Client: The target is the TrfB transcriptional repressor protein domain-containing protein from Ideonella sakaiensis: MTPEQFEALASLARLQATAESVRMVMVDGLSQVEAGERTGKSKQAVYRDVRKARQVLALARQACGLPPDSAA

The starting nanobody, numbered sequentially, is: QVQLVESGGGLVQPGGRLRLSCAASGFDFDGSELQWYRQSPGTERELVAAIDSGGDPLDYGDSVKGRFTISRDNAKTTVYLEMNSLKPEDTATYYCSADRGMYMYWGRGTQVTVSS

A model of the two together, with the target as the first chain:
Amino acid sequence: MTPEQFEALASLARLQATAESVRMVMVDGLSQVEAGERTGKSKQAVYRDVRKARQVLALARQACGLPPDSAA
Amino acid sequence: QVQLVESGGGLVQPGGRLRLSCAASGFDFDGSELQWYRQSPGTERELVAAIDSGGDPLDYGDSVKGRFTISRDNAKTTVYLEMNSLKPEDTATYYCSADRGMYMYWGRGTQVTVSS
């Protein structure tokens, strides 16, 4: 996703302290391992933080009349 | 184009076991995280298991910990779910998924029914 899209998502999801690791994955394309290494978190913790952000994105799509997940 | 195709579902007795497979194509499987989700009618989809690109589990649902094992074979571009000690509450449609940027890709699902 673009940095601008991520800023909106981070506001909606109130990511605050988790925003850095989630941005590394969703914007910069790093793995959960790489993001965890750079932020001092386990890859499992990064995965859970990213998954929370994706849940907010799905709800936002639903609120706008869009599908909550993409078709393949 | 991205494809995820689940197989291995069926009818099984309580205490039984099944192995689900998900054949993937159309994306960089080796660099992707894969998940299994499940959904029963009238409920939301719930995470069952997730695995990183290196084959290490990232998460399991609390109700399946110790009974289910996620694994992957990058040479075959396939992710697996080994389900042991199956219970009636495990009855659901099981979906394979992959996270790609802003999108999650989903398979069509395979039905698992646990009943005496």

Consultant: All structures and outcomes here are computed predictions, not assay results.

Client: Would the first step, G54E, G101M and M104T in the binder, be considered affinity-maturing?

Consultant: Yes, predicted affinity rises greatly, making this the baseline. In CDR3, Met101 keeps the backbone hydrogen bond to target Arg54 and adds a side chain against target Gly29. Glu54 and Thr104 only graze the surface. Elsewhere, binder Glu33, Tyr37 and Arg100 gain polar contacts with target Arg54, Arg51 and Gly29, respectively. No single substitution can take the credit.

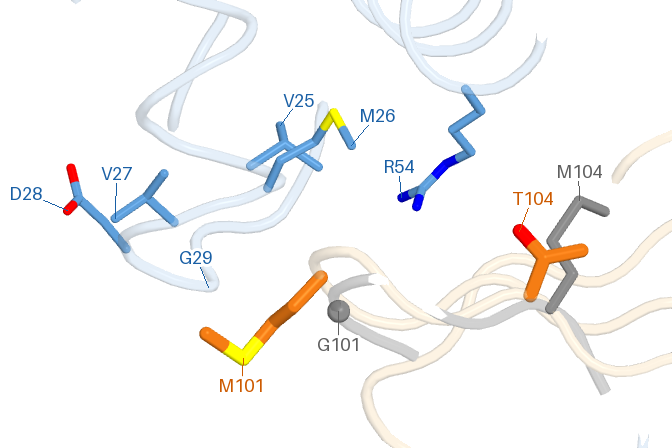
G101M and M104T near target Gly29 and Arg54, with old side chains gray, new ones orange and target residues blue. The close-ups each come from a single predicted structure, whose polar contacts are dashed; some don't hold up in repeat predictions, and the text doesn't count them.

Client: Is the D56W, M101L, Y105I variant predicted to be the better binder?

Consultant: No, predicted far worse, with no reliable bound arrangement. Tryptophan cannot keep binder Asp56's salt bridge to target Lys43, and its bulk may not fit, though either CDR3 substitution could contribute.

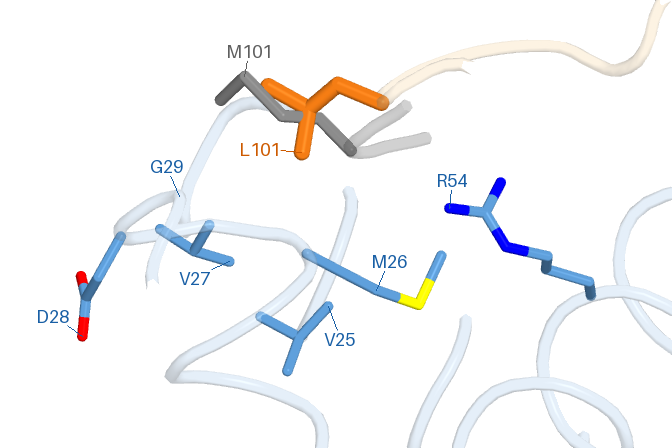
M101L beside target Gly29 and Arg54.

Client: How do E33T, D99E and M102V affect the thermodynamic favourability of binding?

Consultant: It is predicted to go up, and all three carry forward. Thr33 in CDR1 gives up a salt bridge to target Arg54, but keeps the hydrogen bond to target Gln32 and meets target Tyr47, as binder Gln35 and Leu47 now do. Glu99 preserves its position's pairing with target Arg54. Val102 still touches target Met1, adding nonpolar contact and a backbone hydrogen bond with target Met26.

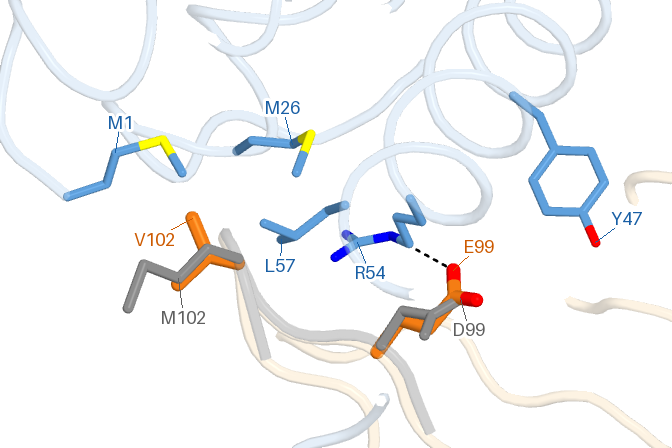
M102V and D99E with target Met1, Met26 and Arg54.

Client: Gain, loss or no change from V102I, Y103H and Y105I?

Consultant: Essentially no predicted change, so the baseline stays. Ile102 still covers both target methionines but loses the backbone bond. His103 leaves target Ser70, Ile105 stays peripheral, and binder Arg100 loses its bond to target Gly29. Those contacts seem dispensable in this combination.

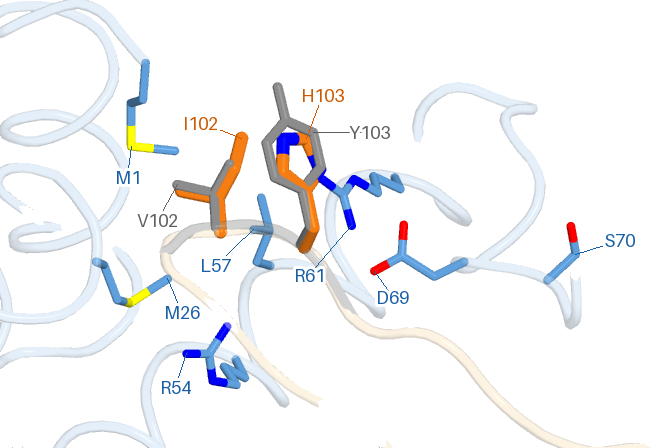
V102I and Y103H with target Met1, Met26, Asp69 and Ser70.

Client: Quick sanity check on R100A, Y103M and Y105R: gain, loss, or wash?

Consultant: A large predicted loss. Ala100 cannot reach the backbone of target Gly29 as arginine does, Met103 leaves target Ser70, and Arg105 finds no stable partner. Binder Met101 and Val102 also shed contacts, suggesting that CDR3 loosens as a whole.

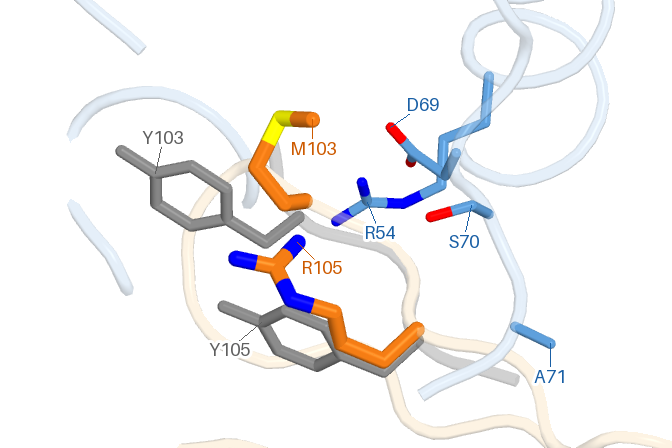
Y103M and Y105R near target Asp69, Ser70 and Ala71.

Client: Would D52S with S53P count as affinity-maturing?

Consultant: Yes, modelled affinity improves, and this becomes the baseline. In CDR2, Ser52 surrenders a salt bridge to target Lys43, while Pro53 settles against target Ser31. Binder Glu54 now hydrogen-bonds to that serine and rests on target Val33, despite the like charge of target Glu34 nearby. Proline may stiffen the loop in a suitable shape.

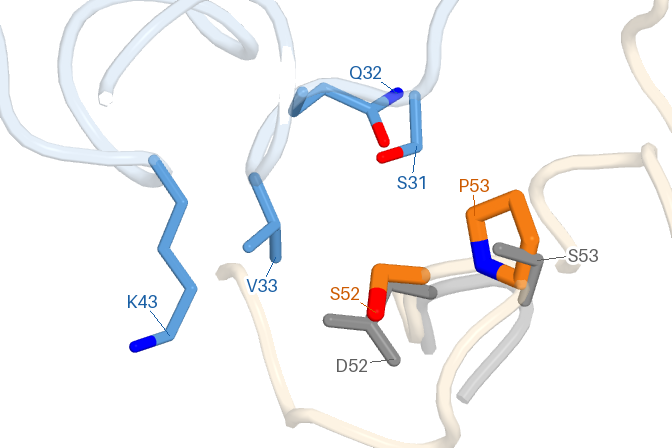
D52S and S53P with target Ser31, Val33 and Lys43.

Client: Is the D56A, M101F, Y105F variant predicted to bind better?

Consultant: No, predicted comparable, so it is not kept. Ala56 still touches target Lys43, Phe101 spreads across target Met26 through Gly29, and Phe105 meets target Ala72. Binder Val102 loses its backbone bond, and the broader contact brings no net benefit.

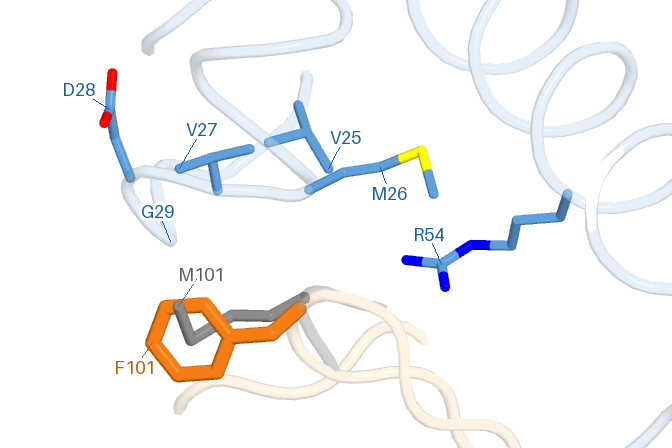
M101F beside target Met26, Val27, Asp28 and Gly29.

Client: What do S52G, E99A and Y103D do to the favourability of binding?

Consultant: It is computed to be about unaffected, and the baseline holds. Ala99 touches target Arg54 without a salt bridge, Asp103 adds a hydrogen bond to target Ser70, and Gly52 has little contact. Either that bridge matters little or the new bond compensates.

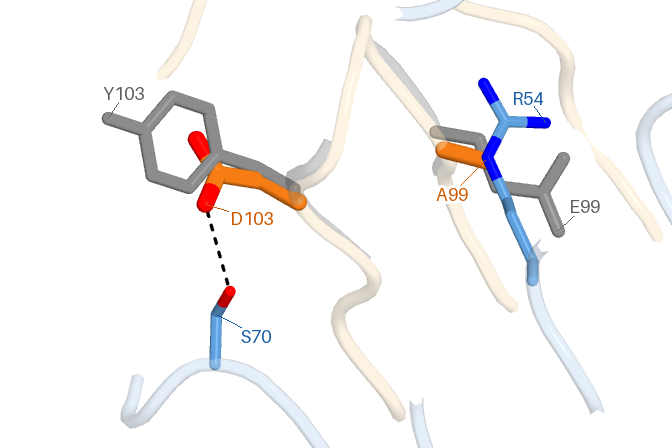
Y103D and E99A with target Arg54 and Ser70.

Client: Gain, loss or no change from L58Y and Y105L?

Consultant: A large predicted loss, with no dependable placement on the target. In the baseline, Leu58 of CDR2 nestles among target Gln32, Lys43 and Tyr47, where a tyrosine ring may be too big. Binder position 105 tolerates substitution in other steps, so suspicion falls on 58.

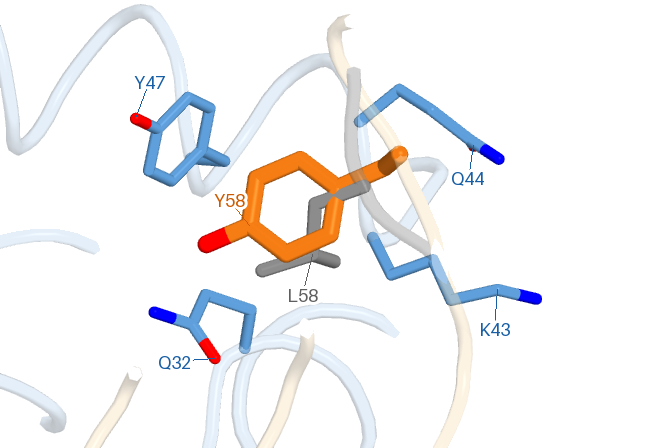
L58Y overlaid on the baseline pose, with target Gln32, Lys43 and Tyr47.

Client: A quick check on E54N, L58T and R100L: gain, loss, or wash?

Consultant: Loss, predicted to be large, and the binding geometry is uncertain. Threonine offers less nonpolar surface than binder Leu58, Leu100 has no side-chain donor for target Gly29, and Asn54 may alter the bond to target Ser31. These effects cannot be separated.

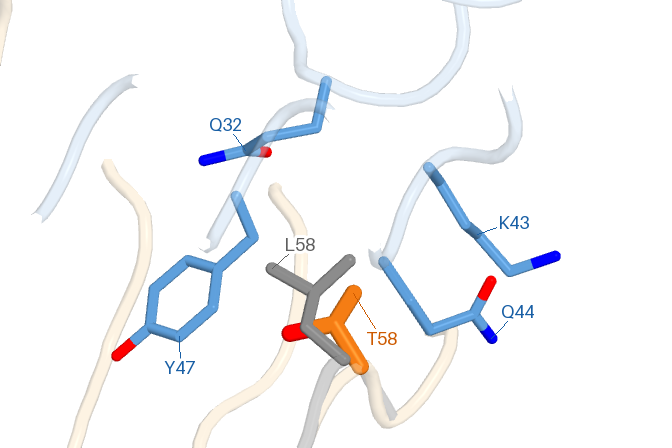
L58T overlaid on the baseline pose, near target Gln32, Lys43 and Tyr47.

Client: Would S52N, D56N and L58I mature affinity?

Consultant: No, they sharply erode predicted affinity. Ile58 keeps target Lys43 and Tyr47 but misses Gln32, perhaps because it branches closer to the backbone than leucine. Both asparagines merely brush the target, and framework Tyr37 loses its hydrogen bond to target Arg51.

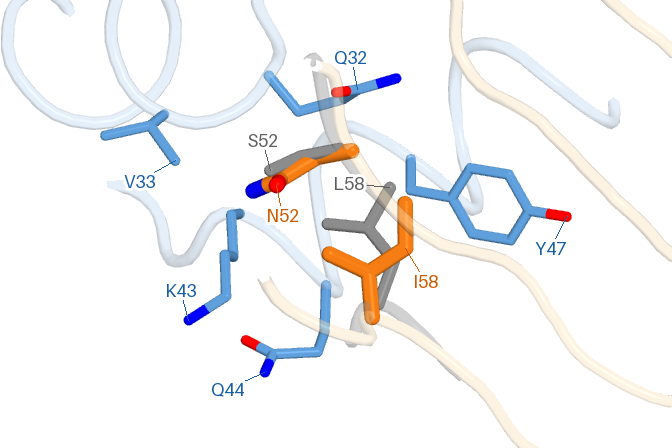
L58I and S52N with target Gln32, Lys43 and Tyr47.

Client: Is the L58G, D59S variant expected to be the better binder?

Consultant: No, predicted far worse, without a convincing complex. Glycine removes the binder leucine's side chain, and serine removes the charge that pairs with target Arg48. Both original residues also lean on target Tyr47, so that ring probably loses much of its cover.

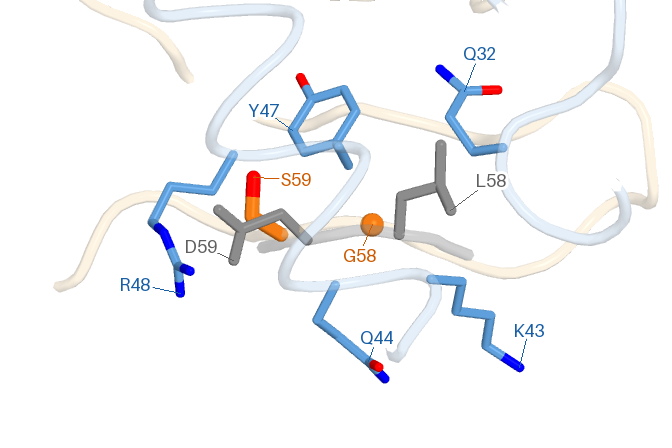
L58G and D59S with target Lys43, Tyr47 and Arg48.

Client: How does binding favourability respond to P53Y, E54D and Y103R?

Consultant: It goes down steeply in the prediction. Tyr53 still meets target Ser31, but the shorter Asp54 loses its hydrogen bond there and only skims target Val33. Arg103 leaves target Ser70 and lies near target Arg54, where positive charge may be unwelcome.

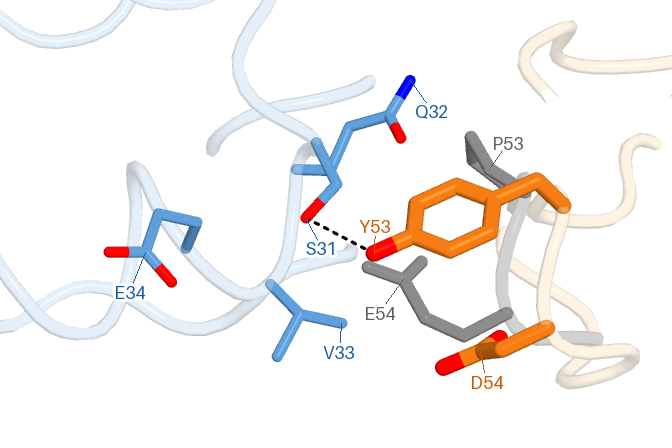
P53Y and E54D beside target Ser31, Val33 and Glu34.

Client: Gain, loss or no change from D59W, M101S and V102F?

Consultant: A predicted loss. Trp59 keeps contact with target Tyr47 but forfeits the salt bridge to target Arg48. Phe102 leaves target Met26, although Ser101 now bonds to that residue's backbone. New CDR3 backbone bonds to target Arg54 apparently do not make up the difference.

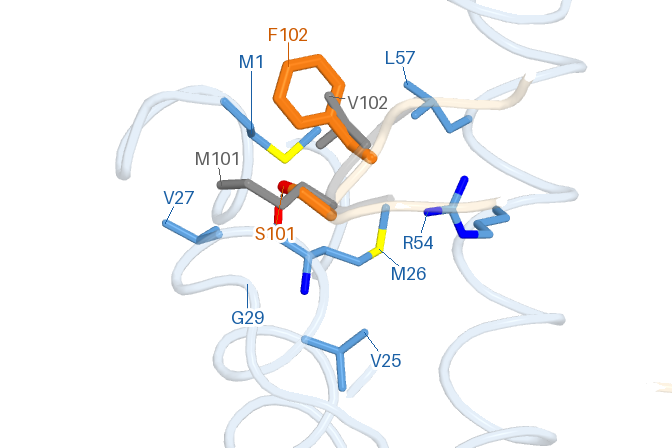
V102F and M101S with target Met1, Met26 and Arg54.

Client: Sanity check on D56N and L58V: gain, loss, or wash?

Consultant: Loss, as modelled. Asn56 adds contact with target Val33, but the shorter Val58 misses target Gln32, as isoleucine does. Binder Val102 also loses its backbone bond.

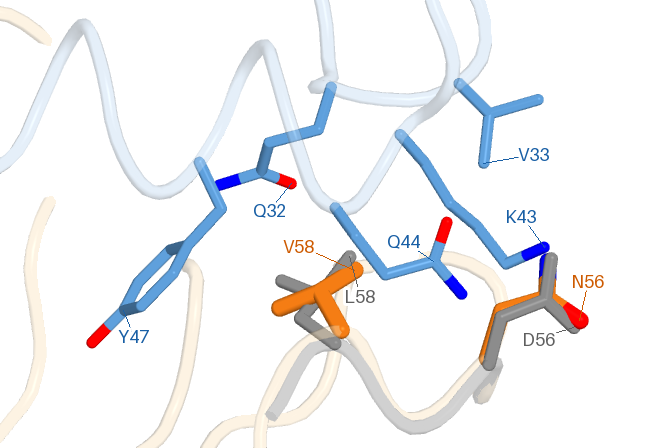
L58V and D56N with target Gln32, Val33, Lys43 and Tyr47.

Client: Would L58F with R100T be an affinity-maturing change?

Consultant: No, predicted affinity falls greatly, and no trustworthy pose emerges. Phenylalanine may crowd the space that binder Leu58 fills, while Thr100 is probably too short to reach target Gly29.

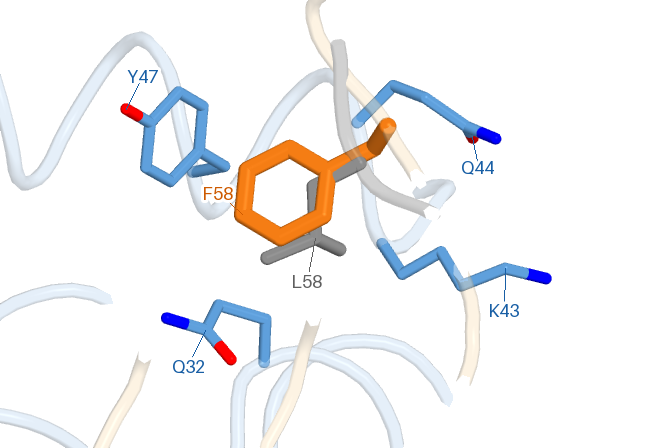
L58F overlaid on the baseline pose, beside target Gln32, Lys43 and Tyr47.

Client: Is the S52I, P57G variant predicted to be the better binder?

Consultant: No, predicted worse. Ile52 presses against target Gln32 and Lys43, while binder Leu58 trades target Gln32 for Gln44. The larger side chain may displace the leucine, and Gly57, which has no lasting contact, may slacken the loop.

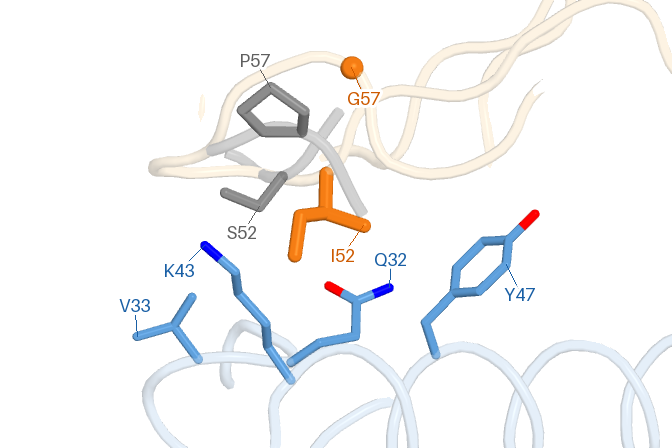
S52I and P57G with target Gln32, Val33 and Lys43.

Client: Which design is best overall?

Consultant: The baseline from step six, carrying E33T, D52S, S53P, G54E, D99E, G101M, M102V and M104T. It is predicted to bind far better than the start, with a confidently modelled interface: QVQLVESGGGLVQPGGRLRLSCAASGFDFDGSTLQWYRQSPGTERELVAAISPEGDPLDYGDSVKGRFTISRDNAKTTVYLEMNSLKPEDTATYYCSAERMVYTYWGRGTQVTVSS

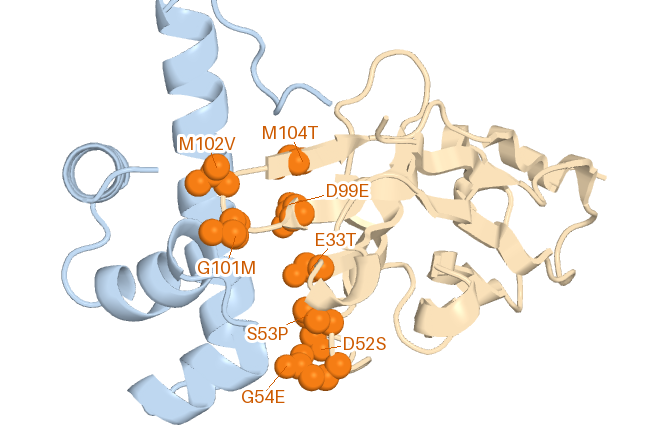
The final complex, with the target pale blue, the binder pale orange and substituted side chains as orange spheres.

Client: What does this target want from a binder?

Consultant: The predictions favor leucine at binder position 58, fitted among target Gln32, Lys43 and Tyr47. Every replacement fares worse, though always alongside other substitutions. Binder Thr33, Gln35, Leu47 and Ala50 also surround that tyrosine, while binder Asp59 supplies an acid for target Arg48 and binder Tyr37 a hydrogen bond for target Arg51. In CDR2, they favor a small residue at 52, followed by Pro53 and Glu54 against target Ser31.

In CDR3, they favor Arg100 reaching the target backbone, a sizeable nonpolar residue at 101, and valine or isoleucine at 102 against the target's Met1 and Met26. Binder positions 99, 103 and 105 appear more forgiving. Avoid reshaping Leu58, enlarging 52, or removing Asp59 or Arg100, bearing in mind that all these preferences are inferred from combined substitutions.